# Tuning a minibinder against a DUF309 domain-containing protein

A tryptophan on one helix of the target, a DUF309 domain-containing protein, was the landmark of this site. A phenylalanine, an isoleucine and a serine from a 92-residue minibinder rested against it, with charged and polar groups nearby. All structures and outcomes here were predicted by computer, and none was measured.

Target sequence: MRPRTHVAESPQLSDEEQEWLHAGIALFDSGRFWDAHEAWEDLWKSLRARQADPPHVHGIQGLIQCAAVLLKVEERNSRGVVNLWAKLTGKLGTPDEPELDNLWVVNVRELLNDLLPFVEDAATEDPAWALDPTSVKLSRSDS

Starting binder: DAMIDELVDLVAEFVETADDDFVRRFRRAFRRWLREARREGYVLPDDPEDIEDFSDELFYAAIQNPELAFIFSSFVDPEDFEEAVRELLRRQ

Backbone model:
């Protein structure tokens, strides 16, 4: 019997893991994609070491790769963007079929949809690079 | 030595980017790190059955290095790294 593939709730994080998650989100939303990926690498290593829930371990790796995509957009590196997109969709799924509804506070479908225009531009023969990668936000301004 | 250089070449094949300077800096950092890892006791296994565990251990050691972490968290998945190690051993 196959277990449920859809996870409604994210697993609990330690205090330190919570700090890494939210530090990375704040850095990402500030356009500091390099620093964001460093914070999430610490989270990823911790989750993998304690053999946490596989969809969330893969999910954090996919989130790191989202930051990497936006770094390659800043570099106008179309091959990097397209290659990293292919890898991250193997972790997070596609906008039509995300692997998770939420990766803790991160809405996976919204993130994938927000990245898609950058990937589509990069995949063209003559990319425009007109979209601003710092416009992508993980947090909503509804505090 | 030649084995380290060959592993660097195999892993660098997964770093699909047009940025030659980025790839060159990665190759240099990874080669230097592999020499240090060898001095610290990371030795290529004799038995093909040990490849997965060796690859996993070495991969997670590499991501502790700030110069390598981005490549080994974005461009080179654990599965890609294991494939590189398997190919290296096949060439031995």
């Amino acid at each position: 019997m196959r277990p449920r593939t859809h996870v409604a709730e994210s697993p609990q994080l330690s205090d330190e893991e919570q700090e890494w998650l939210h530090a990375g989100i704040a850095l990402f939303d500030s356009g500091r994609f390099w620093d964001a990926h460093e914070a999430w690498e610490d989270l990823w290593k911790s989750l993998r070491a304690r053999q946490a829930d596989p969809p969330h371990v893969h999910g954090i790796q996919g989130l790191i790769q989202c930051a990497a995509v936006l770094l390659k957009v800043e570099e106008r590196n179309s091959r990097g963007v397209v290659n990293l997109w292919a890898k991250l969709t193997g972790k997070l799924g596609t906008p039509d079929e995300p692997e998770l509804d939420n990766l803790w506070v991160v809405n996976v479908r919204e993130l994938l949809n927000d990245l898609l225009p950058f990937v589509e531009d990069a995949a063209t023969e003559d990319p425009a690079w007109a979209l601003d990668p710092t416009s992508v936000k993980l947090s909503r301004s509804d505090s | 030595d030649a084995m380290i250089d060959e592993l660097v070449d195999l892993v660098a094949e997964f770093v699909e980017t047009a940025d030659d300077d980025f790839v060159r800096r990665f190759r240099r950092a990874f080669r230097r790190w592999l020499r240090e890892a060898r001095r610290e006791g990371y030795v290529l296994p004799d038995d093909p059955e040990d490849i997965e565990d060796f690859s996993d251990e070495l991969f997670y050691a590499a991501i502790q290095n700030p110069e390598l972490a981005f490549i080994f968290s974005s461009f080179v998945d654990p599965e890609d790294f294991e494939e590189a190690v398997r190919e290296l051993l096949r060439r031995q």

That tryptophan was the target's W44, met by the binder's F59 and I63 in helix 3 and S73 in helix 4. The binder's F70 and F75 covered other hydrophobic residues, while its D56, D77 and D80 paired with positive charges. This design was the first lead, and each mutant was built on and compared with the current lead.

Mutant 1. With D77->W, predicted affinity fell sharply. In the loop after helix 4, the aspartate had hydrogen bonded to the target's Q61 and Q65 and formed a salt bridge with its K91. The mutant could not be placed reliably, but a bulky, neutral ring seemed a poor substitute for a small acid among these polar partners.

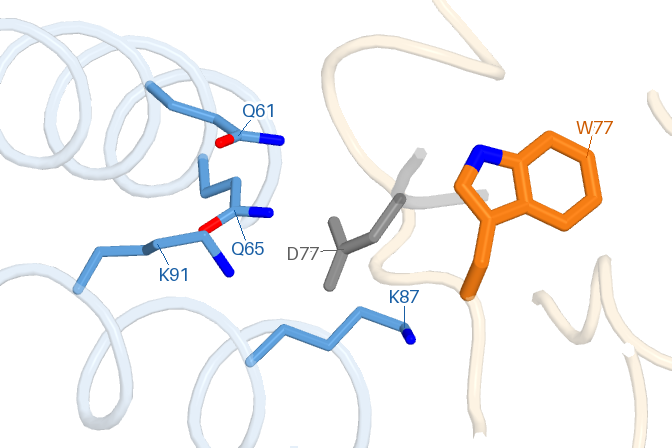
D77->W laid onto the earlier design's pose, with the old side chain gray, the new one orange and target residues Q61, Q65, K87 and K91 blue. Dashes in these pictures mark polar contacts in a single prediction; the text follows the consensus of the predictions, so the two can differ.

Mutant 2. The pair E16->T and F22->I was unfavorable for predicted binding. The binder's loop residue E16 had leaned on the target's N83, while F22 in binder helix 2 only grazed the target's K72. No dependable structure emerged, and the cost could not be assigned to either mutation.

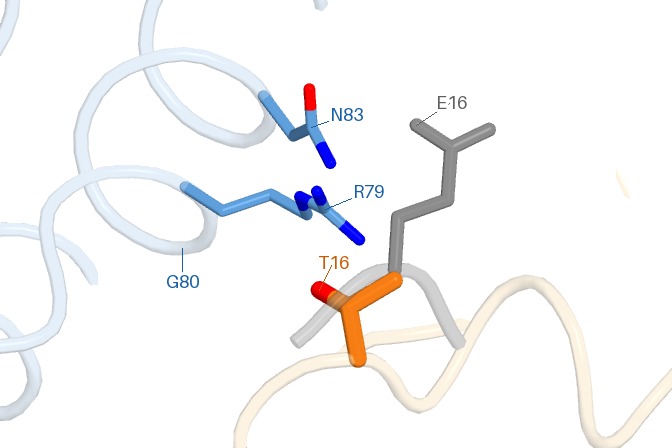
E16->T beside target residues R79, G80 and N83.

Mutant 3. Following E16->W, the binder was predicted to bind more weakly. Its position was uncertain, though a rigid indole may have fitted against the target's N83 less easily than the flexible glutamate had.

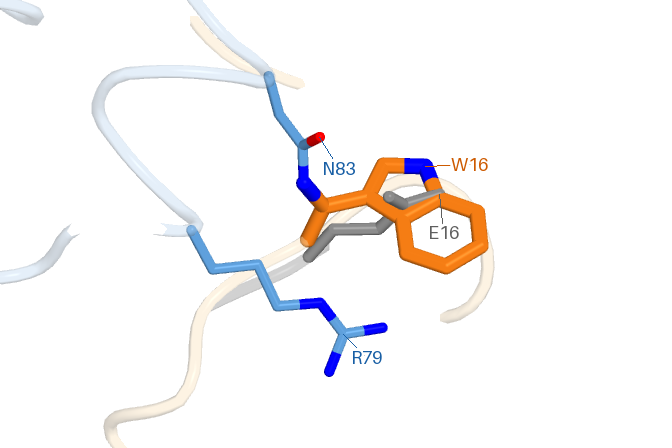
E16->W beside target residues R79 and N83.

Mutant 4. With F70->L, the modelled binder held the target less firmly. From helix 4, the phenylalanine had nestled against the target's W34, H37, A68 and L71. The new contacts were unresolved, but since leucine is also hydrophobic, the loss suggested that this patch preferred a broad, flat ring.

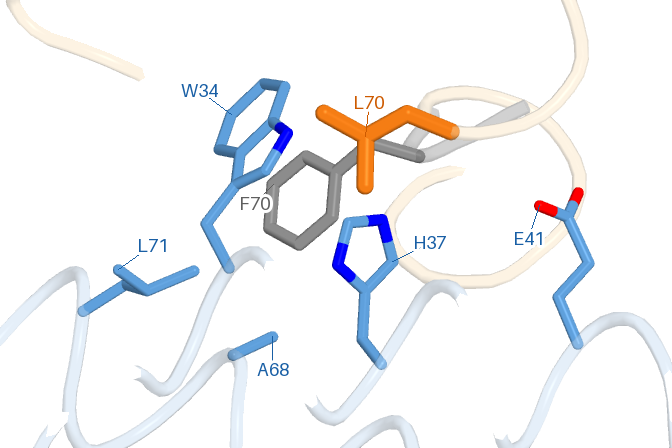
F70->L among target residues W34, H37, A68 and L71.

Mutant 5. Carrying F14->L and F70->A, the binder formed a far weaker predicted interaction than the current lead, with no trustworthy pose. Alanine left just a methyl group where the ring had met the target's W34 patch. F14, in binder helix 1, had no stable target contact, but its mutation might have contributed by disturbing the fold.

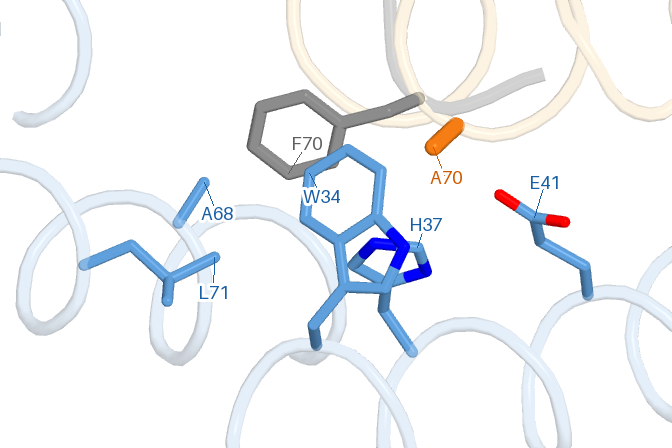
F70->A among target residues W34, H37, A68 and L71.

Mutant 6. The changes were D56->L and D77->G, and the computed hold was much looser. They removed the acids that had paired with the target's R48 and K91, respectively. No clear binding arrangement emerged. Losing D77 probably mattered again, although the mutation in helix 3 could have shared the blame.

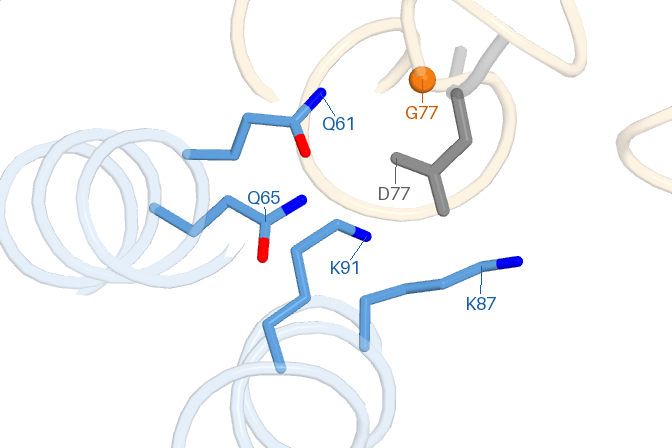
D77->G near target residues Q61, Q65, K87 and K91.

Mutant 7. With A69->N and S74->I, both in helix 4, expected affinity decreased. The alanine had brushed the target's E41, and the serine's backbone had hydrogen bonded to the target's Q65. Larger side chains may have crowded this close approach, but there was no reliable structure to check.

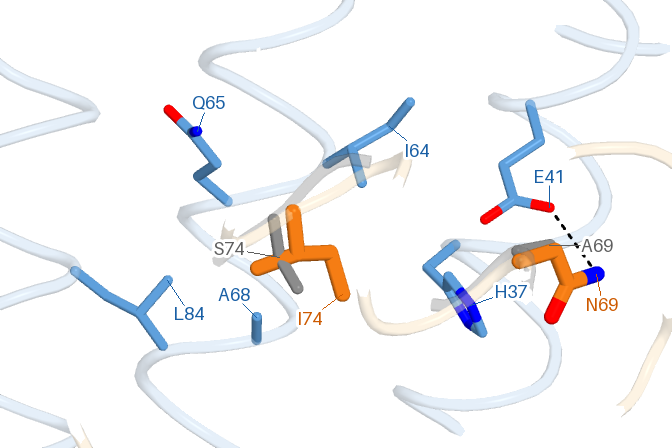
S74->I and A69->N near target residues H37, E41, I64 and Q65.

Mutant 8. Combining F75->T and D77->H was strongly unfavorable for predicted binding. The phenylalanine had lain against the target's K72 and L84, its backbone bonded to the target's K87. The mutant's placement was unclear, but threonine offered less hydrophobic surface, and histidine lacked the negative charge that had suited the target's K91.

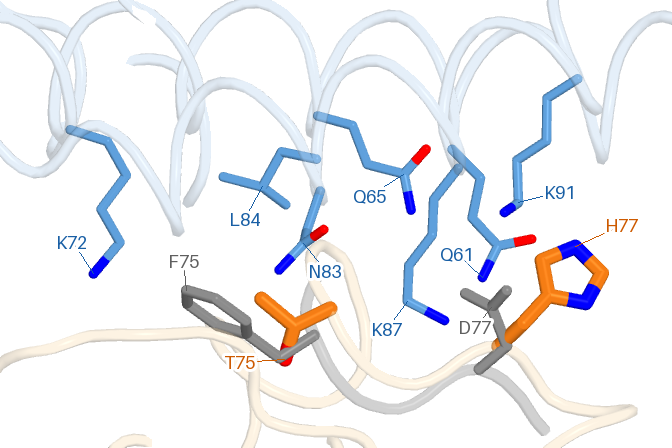
D77->H and F75->T near target residues Q61, Q65, K72, L84, K87 and K91.

Mutant 9. Following Y60->D, the binder was predicted to bind far more strongly. The tyrosine in helix 3 had hardly reached the target's R48, whereas aspartate formed a salt bridge with it, replacing the one from the binder's D56. The binder's F59 also settled against that arginine, and its A18 and I63 gained backbone hydrogen bonds to the target's N77 and K45, respectively, while its Q64 lost a bond to that lysine. Position 60 was apparently a better place from which to offer the arginine an acid. This mutant became the current lead.

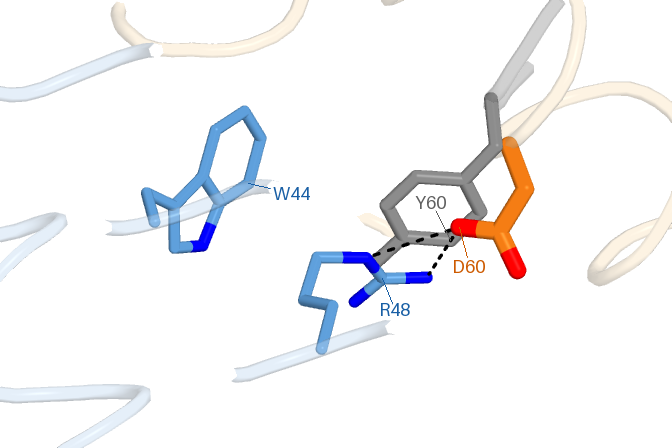
Y60->D beside target residues W44 and R48.

Mutant 10. With S73->H, the modelled binder held the target much less firmly. The serine had been tucked against the target's E41, W44 and I64, hydrogen bonding to that glutamate and, through the backbone, to the target's Q61. No convincing pose was found, and a ring was probably too large for the space.

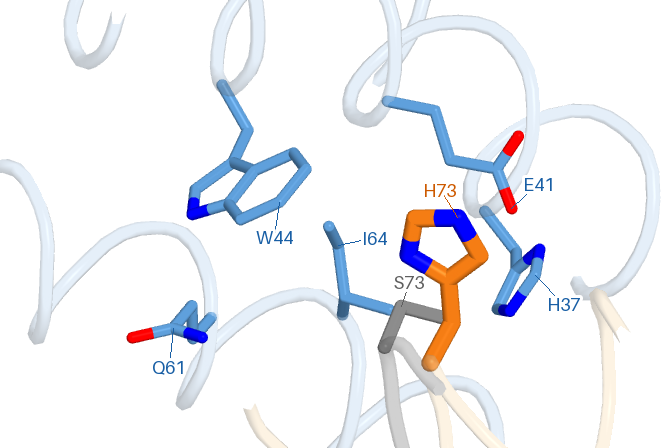
S73->H among target residues E41, W44, Q61 and I64.

Mutant 11. Carrying F22->E and A69->S, the binder formed a stronger predicted interaction than the current lead. Glancing contacts became polar pairings: the new glutamate made a salt bridge with the target's K72, and the serine hydrogen bonded to the target's E41. The binder's A18 also came to rest on the target's R79. Either mutation could have supplied the gain, and both were carried forward.

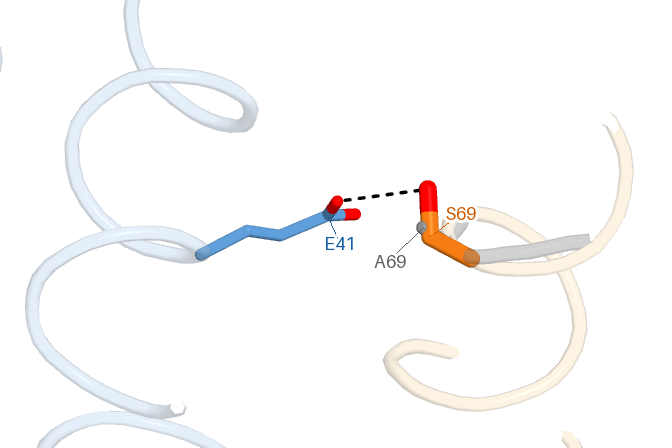
A69->S beside target residue E41.

Mutant 12. The changes were F14->Y and F72->Y, and the computed hold was far looser. The binder's F14 had only skimmed the target's K87, as F72 in binder helix 4 had the target's W44 and Q61. Such marginal contacts did not explain the loss, and the mutant's pose was uncertain. The added hydroxyls may have upset the binder's own packing.

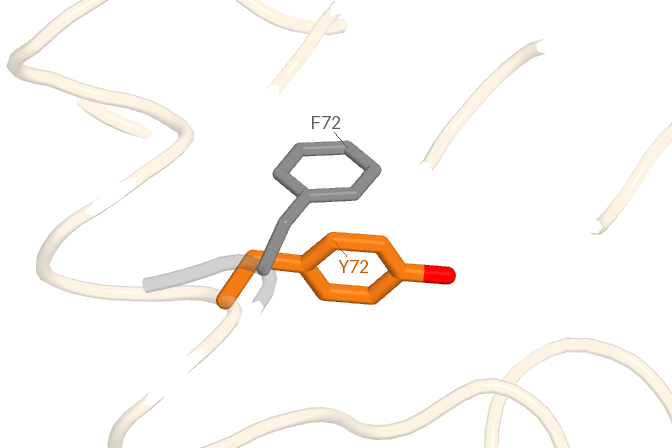
F72->Y, with no target residue close enough to be drawn.

Mutant 13. With S69->R and F70->S, predicted affinity dropped. Arginine traded the hydrogen bond to the target's E41 for salt bridges with its E41 and D42, but approached its positively charged K45. Serine at binder position 70 still touched the target's W34 while giving up H37, A68 and L71. Charge repulsion and lost packing were both plausible causes.

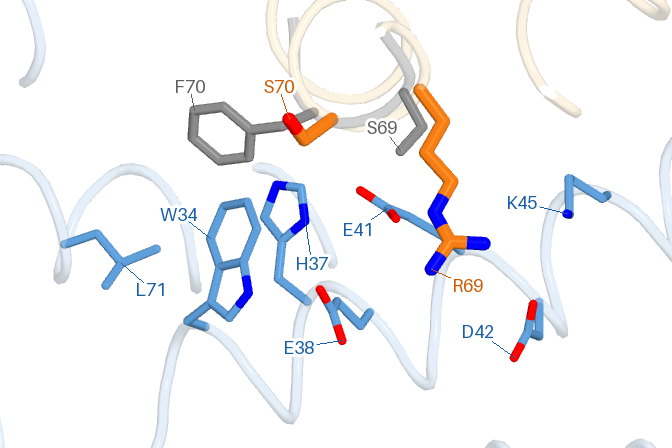
F70->S and S69->R near target residues W34, H37, E41, D42 and K45.

Mutant 14. The pair S69->Y and D77->E was highly unfavorable for modelled binding. Tyrosine lay against the target's E41 but hydrogen bonded to its E38 instead. The longer acid kept the bridge to the target's K91 but lost the bond to its Q61, and the binder's E16 and A18 slipped off the target's N83 and R79. Acid length may have mattered, though neither mutation was tested alone.

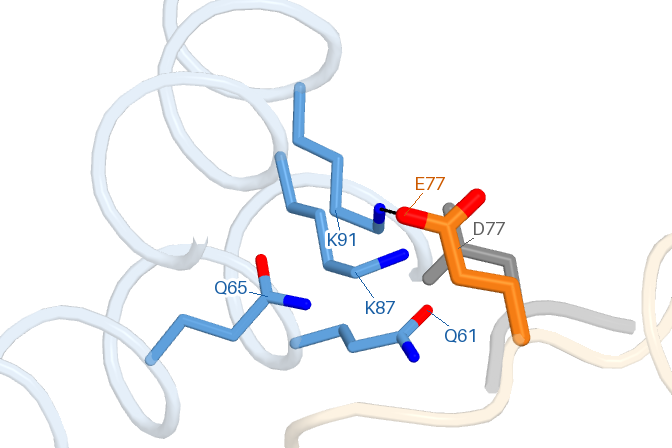
D77->E near target residues Q61, Q65, K87 and K91.

Mutant 15. Following E16->Q and F59->V, the binder was predicted to bind about as strongly as before. Glutamine stayed against the target's N83 without the backbone hydrogen bond, while valine lost the target's W44 and scarcely reached its R48. New packing by the binder's P78 and F75, on the target's W44 and N83 respectively, may have compensated. The current lead was kept.

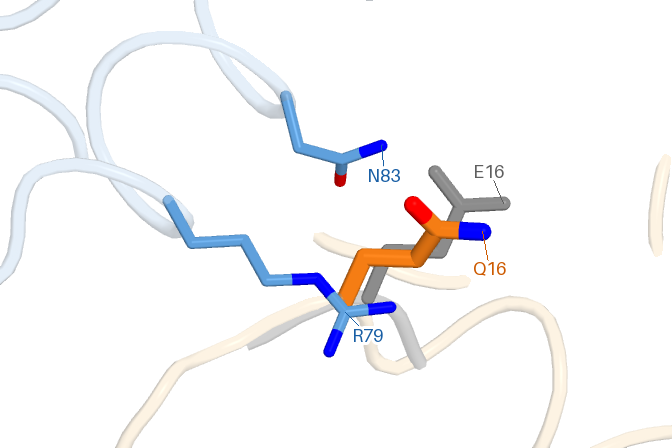
E16->Q beside target residues R79 and N83.

Mutant 16. With S69->R alone, the modelled binder held the target less firmly. Arginine again bridged to the target's E41 and D42 and sat near its K45, which again lost the backbone hydrogen bond with the binder's I63. Those costs seemingly outweighed the salt bridges, so arginine could have explained at least part of the loss in mutant 13.

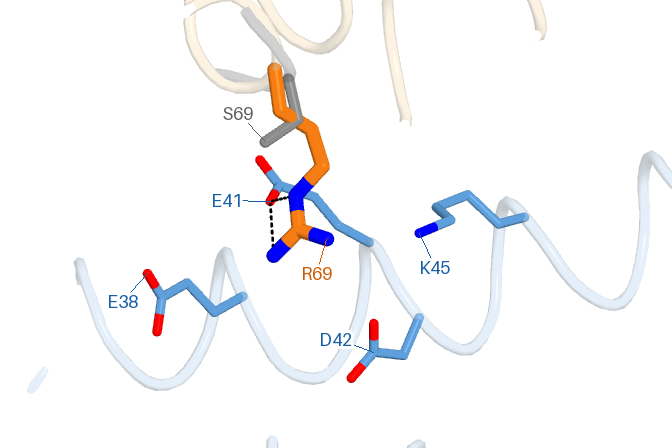
S69->R near target residues E38, E41, D42 and K45.

Mutant 17. Carrying F59->Y and F70->Y, the binder formed a stronger predicted interaction than the current lead. Its Y59 stayed against the target's W44 and R48, while its Y70 kept the target's W34 and H37 but left A68 and L71. The binder's S74 gained a hydrogen bond to the target's H37, and the binder's D77 a salt bridge with the target's K87. Rings with polar tips may have suited these partly polar surfaces, but neither mutation could be credited alone. Both were kept.

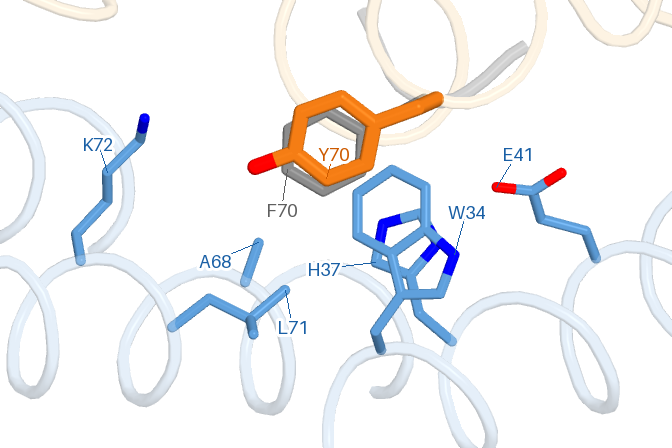
F70->Y among target residues W34, H37, A68 and L71.

Mutant 17 was the best design overall, with predicted binding far better than the start. It carried F22->E, F59->Y, Y60->D, A69->S and F70->Y.

Final binder: DAMIDELVDLVAEFVETADDDEVRRFRRAFRRWLREARREGYVLPDDPEDIEDFSDELYDAAIQNPELSYIFSSFVDPEDFEEAVRELLRRQ

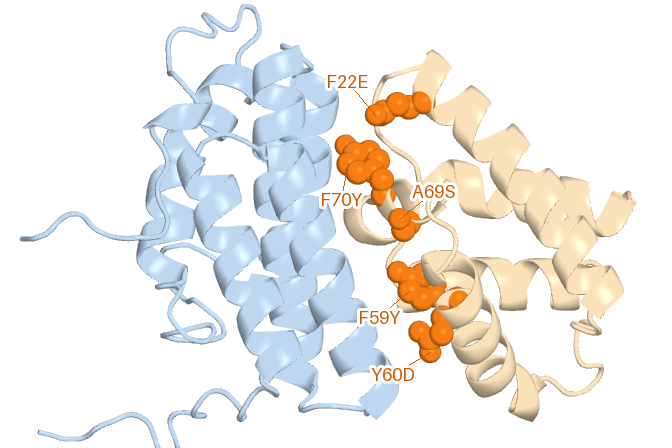
The final complex, with the target pale blue, the binder pale orange and side chains that differ from the start as orange spheres.

The predictions favored a binder that set acids against the target's positive charges. The clearest cases were the binder's D60, facing the target's R48, and the binder's D77, among the target's Q61, Q65, K87 and K91. Glutamate at binder position 22, opposite the target's K72, had support only as part of a pair. Helix 4 did best with small serines at 69, 73 and 74 and an aromatic ring at 70 against the target's W34 and H37. The binder's Y59 and I63 covered the target's W44, and the binder's F75 met the target's L84, although the ring at 59 appeared dispensable in one paired mutant.

The predictions argued against replacing the binder's D77, shrinking its ring at 70, adding bulk at 16 or 73, or placing arginine at 69 near the target's K45. They also urged caution with the binder's F14 and F72, whose joint replacement was costly despite little contact with the target.